# Substitutions in a nanobody modelled against bacterial thymidylate synthase

An arginine on one helix of bacterial thymidylate synthase stands out at the site examined here, offering a positive charge beside a patch of leucines and an exposed β-strand edge. All structures and outcomes below were computed, and none was tested by experiment.

Target sequence: MRATADPQVMIRNVGQESVILDLKTERYLGLNEVGTRMWTAIVGAPSIQSAYDALVAEYEVDPKRLREDMEDLLRRLVEERLIALDPVSERVGNQSA

Starting nanobody: QVQLQESGGGLVQPGGSLRLSCAASGLTSSIFAMGWFRQAPGKEREFVAMIRWRTGITDYADSVKGRFTISRDNGKNTVYLQMDSLKPEDTAVYYCAASSGIFVFFGSEDDYDSWGQGTQVTVSS

Backbone model:
């Protein structure tokens, strides 16, 4: 799965925190420092798994809690249509046919 | 575990002003945002205002913009709601709320995990 930010969201960093404005609904989402890093990894990585792997490498926290927090954020972002999830082809080249 | 206590409610005539206070205690270092919601009789609870604890960023419901001001006291773990130009439709129980999560949608009560017991504001002739 890969996450793509909705083209009508705007993000602004304020210090190490951020605010996302959804232009479709005119609603605001605030992210603390950890949430901001999660957003950056989620929308910048080639897959959700690679975003998780990058965050685990960056933070010295319980990987289970990191995954739960990331999954909670991700679920809410999808519910509110701030991101879309798409399948990622894990296969390259040499597939028969 | 954040405990919240509201104060400052009361009866006021239309056009008047009130200032609500909300004191936070307990694990206050975990607070990311604080805000005010209100519930009028027979209505669902609705967002009024919020402030981001570290940045000071604020947001307001359209119905109160220009009349209400949220602020905080850095040294007292307290937020205030200054309510000016009060109208009968502002009559409600006002609740203080706090969020300690990693994100908050500004007007979504489900993202606030600590709540006060409420203070009554009545705007009547």
């Amino acid at each position: 799965m890969r996450a793509t930010a909705d083209p009508q969201v705007m993000i602004r960093n304020v210090g190490q925190e951020s605010v996302i404005l959804d232009l479709k609904t005119e609603r605001y989402l605030g992210l603390n420092e950890v949430g901001t890093r999660m957003w950056t990894a989620i929308v910048g990585a080639p897959s959700i798994q690679s975003a998780y792997d990058a965050l685990v490498a960056e933070y010295e926290v319980d990987p289970k809690r990191l995954r739960e927090d990331m999954e909670d954020l991700l679920r809410r972002l999808v519910e509110e249509r701030l991101i879309a999830l798409d399948p990622v082809s894990e296969r390259v080249g040499n597939q028969s046919a | 575990q954040v405990q919240l206590q509201e104060s400052g409610g009361g009866l006021v005539q239309p056009g008047g002003s009130l200032r609500l206070s909300c004191a936070a205690s307990g694990l206050t270092s975990s607070i990311f945002a604080m805000g005010w919601f209100r519930q009028a009789p027979g209505k669902e609870r609705e967002f009024v205002a919020m402030i981001r604890w570290r940045t000071g960023i604020t947001d307001y419901a359209d119905s109160v913009k220009g009349r209400f001001t949220i602020s905080r006291d850095n040294g007292k773990n307290t937020v205030y709601l200054q309510m000016d130009s009060l109208k009968p439709e502002d009559t409600a129980v006002y609740y203080c709320a706090a969020s300690s999560g990693i994100f908050v949608f500004f007007g979504s009560e489900d993202d606030y995990d600590s709540w006060g017991q409420g203070t009554q504001v009545t705007v009547s002739s």

Numbering is sequential along each chain rather than by an antibody scheme. The nanobody's CDR3 ran along target residues Tyr28 to Asn32, making backbone hydrogen bonds, and reached the helix bearing that arginine, Arg76. CDR1 and CDR2 met the target around Glu17. Each variant was made from and compared with the reference, the best design up to that point.

## I102Y/F103A

In CDR3, Ile102 shared a backbone hydrogen bond with target Asn32 and touched Val34, Gly35 and Met38, while Phe103 lay against target Leu29, Leu73 and Arg76. The variant was a poorer predicted binder. Tyr102 kept the backbone bond but shifted to target Asp69 and Leu73, and Ala103 reached only Leu29. Lost nonpolar packing may have been responsible, though the substitutions were not separated here.

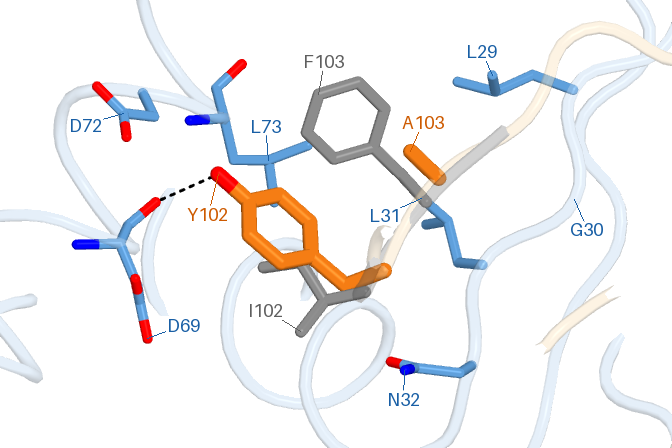
I102Y/F103A near target Leu29, Asn32, Asp69 and Leu73, with old side chains in gray, new ones in orange and target residues in blue. Dashes in these pictures mark polar contacts in a single prediction; some don't hold up in repeat predictions, and the text doesn't count them.

## G101P/S108D

Binder Gly101 grazed target Asn32, and Ser108 hydrogen-bonded to target Arg76. Replacing both was predicted to destabilize the complex severely. The variant could not be placed reliably on the target, so no new contacts could be assigned. Proline may have distorted CDR3, but an effect of the aspartate could not be excluded.

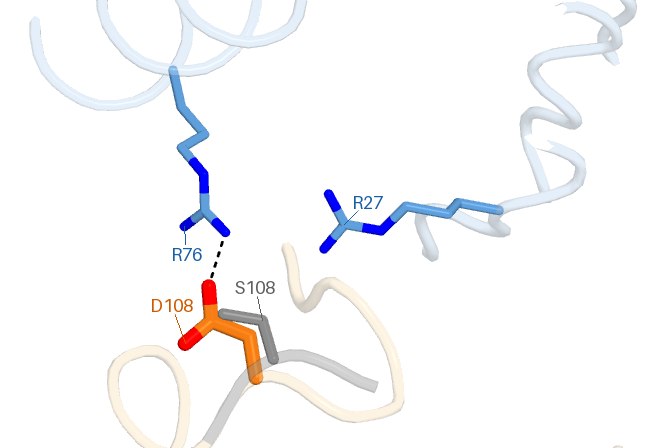
S108D with target Arg27 and Arg76.

## F105H

Binder Phe105 sat among target Arg27, Leu29, Arg76, Glu80 and Leu82. Histidine here was computed to be unfavorable. It hydrogen-bonded to Arg27 and still touched Leu29, but left the other residues. A polar ring probably suited this surface of leucines and long side-chain stems less well.

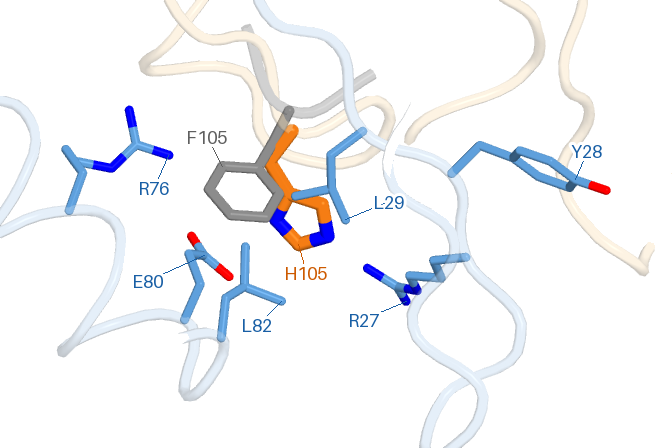
F105H among target Arg27, Leu29, Arg76, Glu80 and Leu82.

## G101F/D111M

Binder Gly101 lay at the fringe of target Asn32, and Asp111 formed a salt bridge with target Arg76. Together, the substitutions were predicted to be harmful. Phe101 added no substantial contact, and Met111 only brushed Arg76. Binder Asp110 took over the salt bridge, which apparently did not offset the loss of Asp111 or the bulk added at position 101.

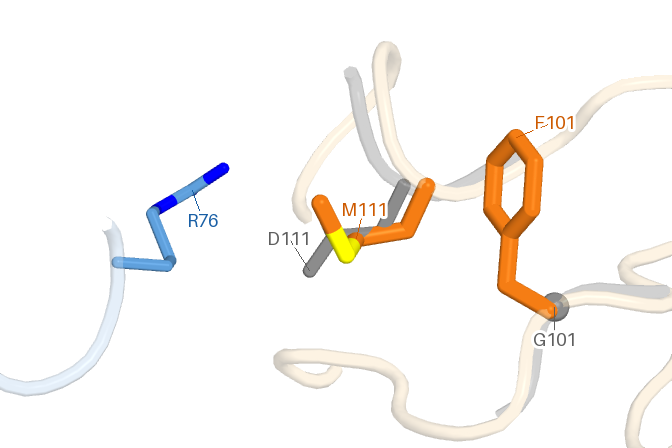
G101F/D111M with target Arg76.

## F32W

Phe32, in CDR1, rested against target Glu17, Gly30, Leu31 and Asn32. Tryptophan made the nanobody a poorer predicted binder. It touched the same residues, so the contacts did not explain the result, although the larger ring may have fitted less comfortably.

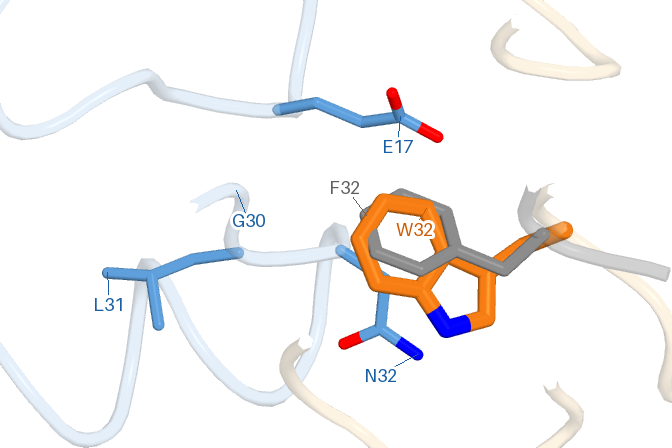
F32W against target Glu17, Gly30, Leu31 and Asn32.

## F103L/V104I

Binder Phe103 contacted target Leu29, Leu73 and Arg76, and Val104 made a backbone hydrogen bond with target Gly30. This pair was predicted to be harmless but offered no advantage, and the reference was unchanged. Leu103 additionally reached target Leu31 and Leu77, while Ile104 preserved the backbone bond. Losses elsewhere, including the contact of binder Phe105 with target Leu82, may have offset the gains.

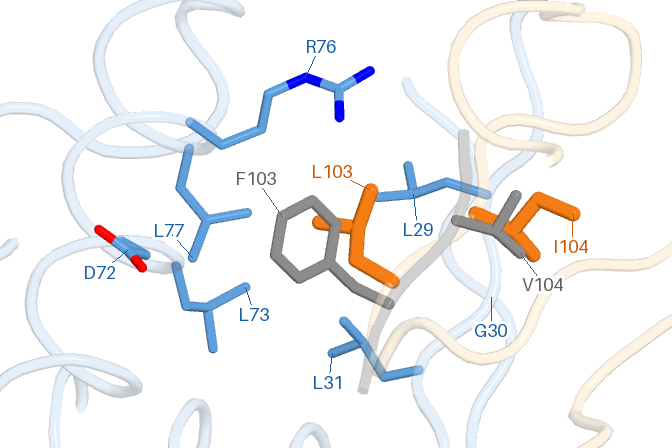
F103L/V104I with target Leu29, Gly30, Leu31, Leu73, Arg76 and Leu77.

## S108L

The hydroxyl-bearing Ser108 of the binder hydrogen-bonded to target Arg76. Leucine in its place was predicted to destabilize the complex. It made only glancing contact with the arginine, suggesting that a polar interaction had been given up with no packing in return.

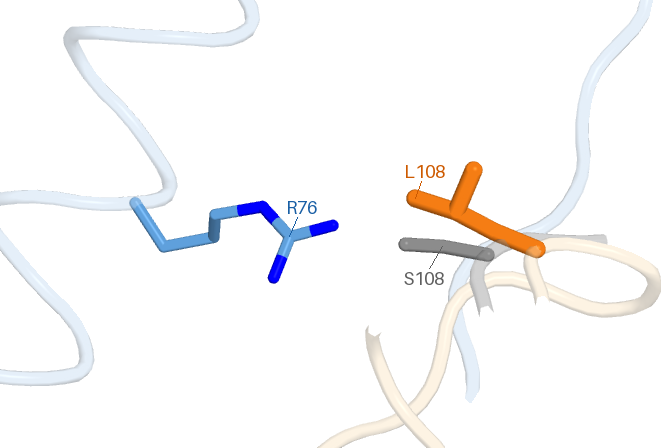
S108L beside target Arg76.

## D59Y

Asp59, in CDR2, scarcely reached target Tyr28. The tyrosine variant was a better predicted binder and became the reference. Tyr59 settled against Tyr28, probably because a long aromatic side chain could span the gap and cover a ring that the short carboxylate could not.

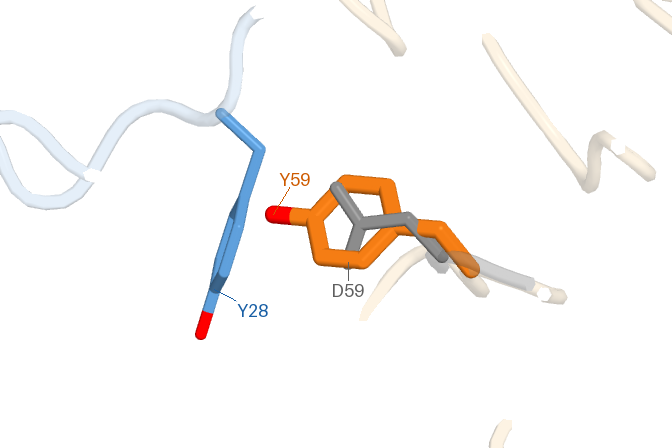
D59Y beside target Tyr28.

## I102M/F105L

In the D59Y reference, Ile102 touched target Asn32, Val34 and Asp69, and Phe105 occupied the patch between target Arg27 and Leu82. The double substitution was computed to be unfavorable. Met102 retained the backbone bond and the Asp69 contact but moved toward target Gly35 and Met38. Leu105 no longer reached Glu80 or Leu82. Either rearrangement could have carried the cost.

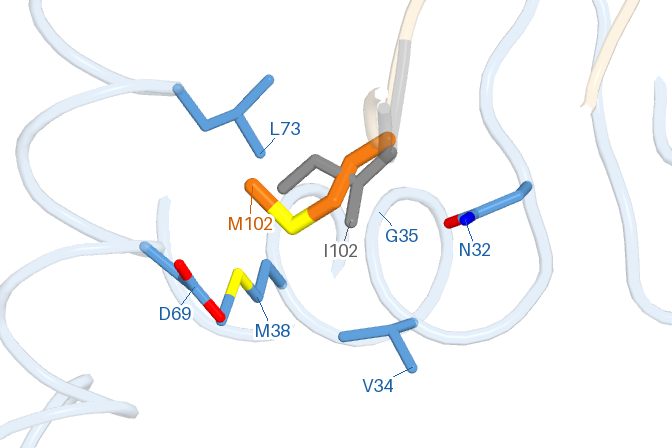
I102M near target Asn32, Val34, Gly35, Met38 and Asp69.

## R52W/I102H

Binder Arg52 formed a salt bridge with target Glu17 and hydrogen bonds to the backbone of Ser18 and Leu31, while Ile102 lay against target Asn32, Val34 and Asp69. The combination was predicted to stabilize the complex and was carried forward. Trp52 exchanged the polar bonds for packing against Ser18 and Val19. His102 kept the backbone bond, added hydrogen bonds to Asn32 and Asp69, and touched target Met38. A compact polar ring plausibly suited this partly polar pocket, but neither substitution could be credited alone.

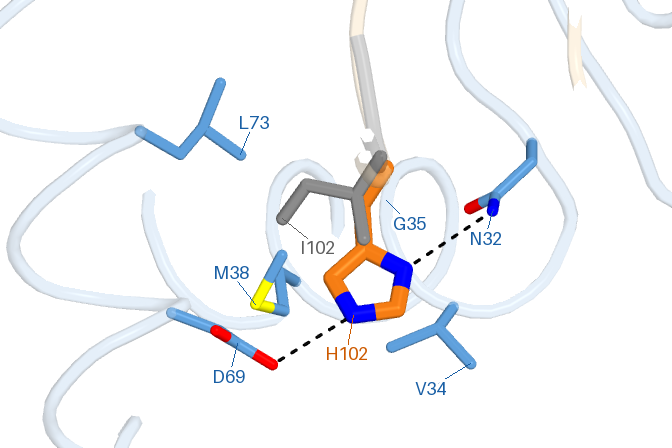
I102H with target Asn32, Val34, Met38 and Asp69.

## F32V/F106Y

Binder Phe32 covered target Gly30, Leu31 and Asn32. Phe106 lay against target Tyr28 and Gly30, with a backbone hydrogen bond to Tyr28. The result was a poorer predicted binder. Val32 hardly met Asn32, Tyr106 retained only its Tyr28 interactions, and binder Trp52 lost target Ser18 and Val19. The original rings may have supported Trp52 as well as covering the strand.

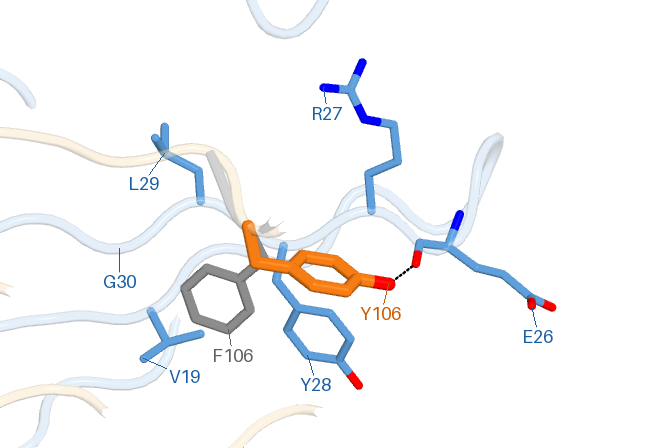
F106Y with target Val19, Tyr28, Leu29 and Gly30.

## H102R

Binder His102 hydrogen-bonded to target Asn32 and Asp69 and touched Val34 and Met38. Arginine was predicted to be harmful. It kept the backbone bond and formed a salt bridge with Asp69, but lost the other hydrogen bond to Asn32 and the Met38 contact. The fit of the imidazole seemed to matter more than charge pairing.

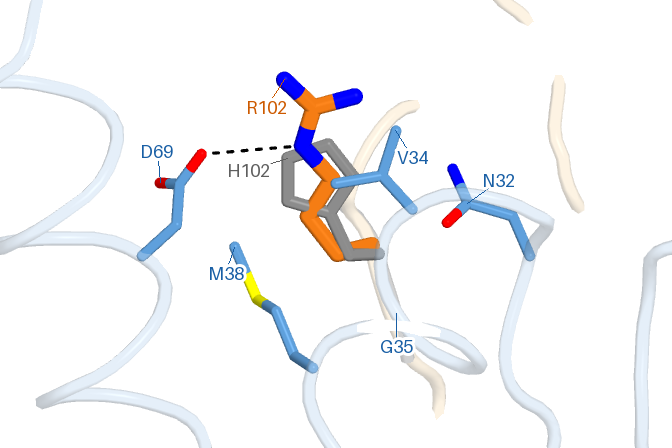
H102R with target Asn32, Val34, Met38 and Asp69.

## F103A

Binder Phe103 now contacted target Leu29, Asp72, Leu73 and Arg76. Truncation to alanine was computed to be neutral, and the reference was retained. Ala103 touched only Leu29, so the ring apparently contributed little despite its reach. This pointed to Tyr102 as the likelier liability in I102Y/F103A, although the backgrounds differed.

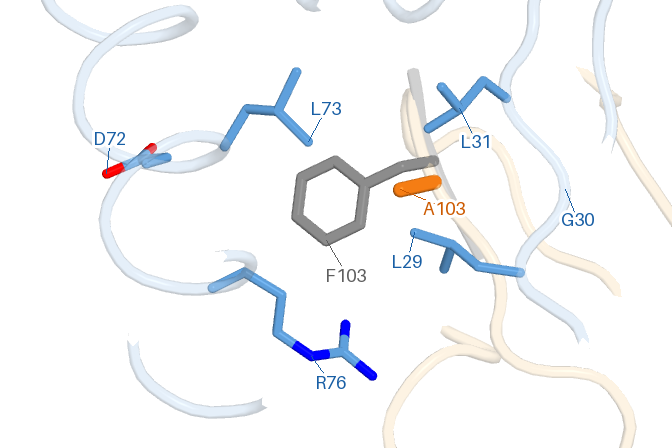
F103A near target Leu29, Asp72, Leu73 and Arg76.

## F103Y/F105V

Binder Phe103 lay between target Leu29 and the Arg76 helix, and Phe105 touched target Leu29, Arg76, Glu80 and Leu82. The variant was neither a better nor a poorer predicted binder and was not adopted. Tyr103 left Leu29 and hydrogen-bonded to target Asp72, while Val105 kept all but the Leu82 contact. A smaller nonpolar residue was thus tolerated at position 105, possibly with compensation from the new hydrogen bond.

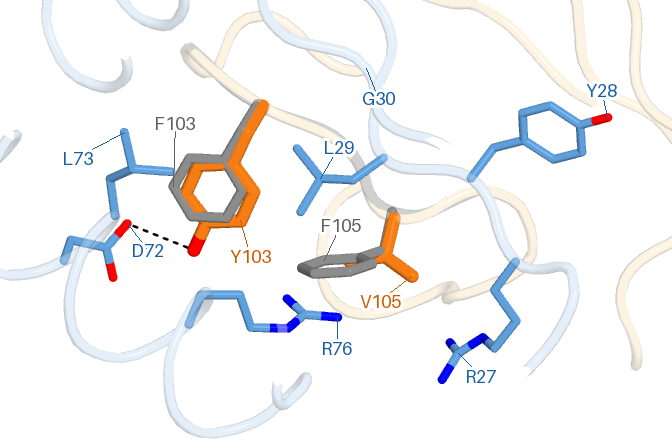
F103Y/F105V near target Leu29, Asp72, Leu73 and Arg76.

## I57V/F103L

Ile57, in CDR2, touched target Val14, and Phe103 contacted target Leu29, Asp72, Leu73 and Arg76. These substitutions were predicted to be helpful and entered the reference. Val57 stayed against Val14, and Leu103 traded Asp72 for target Leu31. Binder Thr55 gained a hydrogen bond to target Glu17, although Tyr59 lost its contact with target Tyr28. Leucine may have matched the leucine patch better, but it had brought no net gain alongside V104I, so Val57 or the altered background may have contributed.

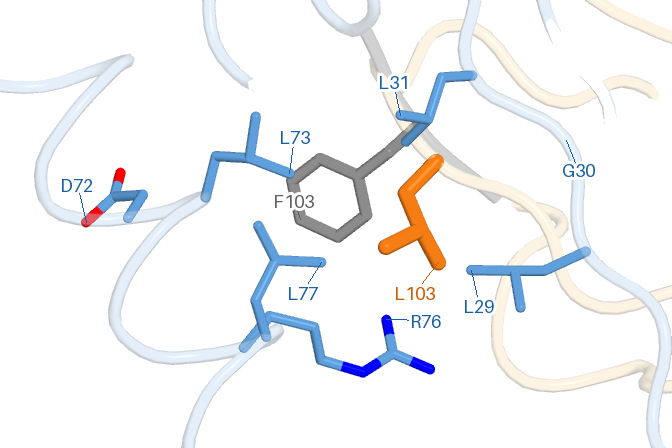
F103L among target Leu29, Leu31, Leu73 and Arg76.

## F32G/F106Y

Binder Phe32 rested against target Glu17 and Gly30 to Asn32, while Phe106 touched target Val19, Tyr28 and Leu29. The pair was computed to be strongly unfavorable. Gly32 made no persistent contact. Tyr106 stayed on the strand but left Val19, and binder Trp52 again lost target Ser18 and Val19. Removing the side chain at position 32 probably left a gap, although the tyrosine's share was unresolved.

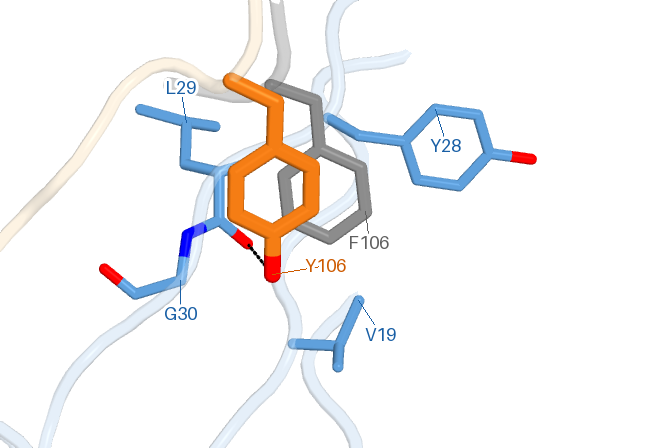
F106Y with target Val19, Tyr28, Leu29 and Gly30.

## F105D/F106Y

Binder Phe105 contacted target Arg27, Leu29, Arg76 and Glu80, and Phe106 held its backbone hydrogen bond to target Tyr28. This variant was a far poorer predicted binder. Asp105 formed a salt bridge with Arg27 but withdrew from Arg76 and Glu80. Tyr106 lost the backbone bond, and binder Trp52 and Thr55 lost interactions with target Glu17. A carboxylate beside Leu29 was probably costly, and the added hydroxyl may have compounded the disruption.

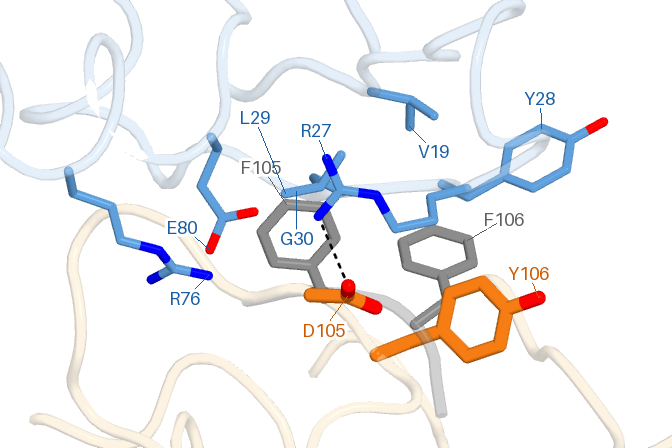
F105D/F106Y with target Val19, Arg27, Tyr28, Leu29, Arg76 and Glu80.

## The resulting design

The best design carried R52W/I57V/D59Y/I102H/F103L. It was a far better predicted binder than the starting nanobody, and its interface was modelled with confidence.

Final sequence: QVQLQESGGGLVQPGGSLRLSCAASGLTSSIFAMGWFRQAPGKEREFVAMIWWRTGVTYYADSVKGRFTISRDNGKNTVYLQMDSLKPEDTAVYYCAASSGHLVFFGSEDDYDSWGQGTQVTVSS

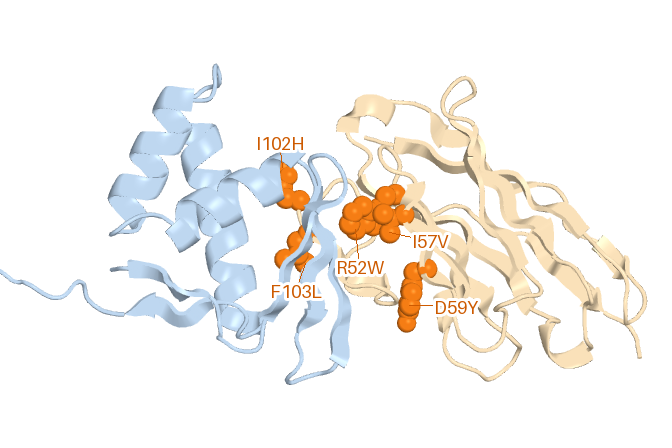
The whole final complex, with the target in pale blue, the nanobody in pale orange and the side chains that differ from the start as orange spheres.

## What the predictions favor

The modelled interface was built on backbone hydrogen bonds from binder residues 102, 104 and 106 to target Asn32, Gly30 and Tyr28. Around this core, the predictions favored histidine at position 102, bridging target Asn32 and Asp69, and a nonpolar side chain at 105, over target Leu29. Position 103 was permissive, with leucine in the best design. Phenylalanine was preferred at 32 and retained at 106. Every variant with Tyr106 was a poorer predicted binder, though each carried another substitution.

In CDR2, the best design placed Trp52 against target Ser18 and Val19 and Val57 against Val14. Tyr59 was the only substitution shown to be favorable on its own in the predictions, although its contact with target Tyr28 did not persist. Near target Arg76, the predictions favored keeping polar Ser108 and acidic Asp111.

The choices to avoid were polar or charged residues at 105, a larger or much smaller residue at 32, arginine at 102 and leucine at 108. Replacing Gly101 also warranted caution, although it was never tested alone. New salt bridges did not rescue variants that lost close packing, so the predictions favored a good fit along the strand and its neighboring leucines over added charge pairs.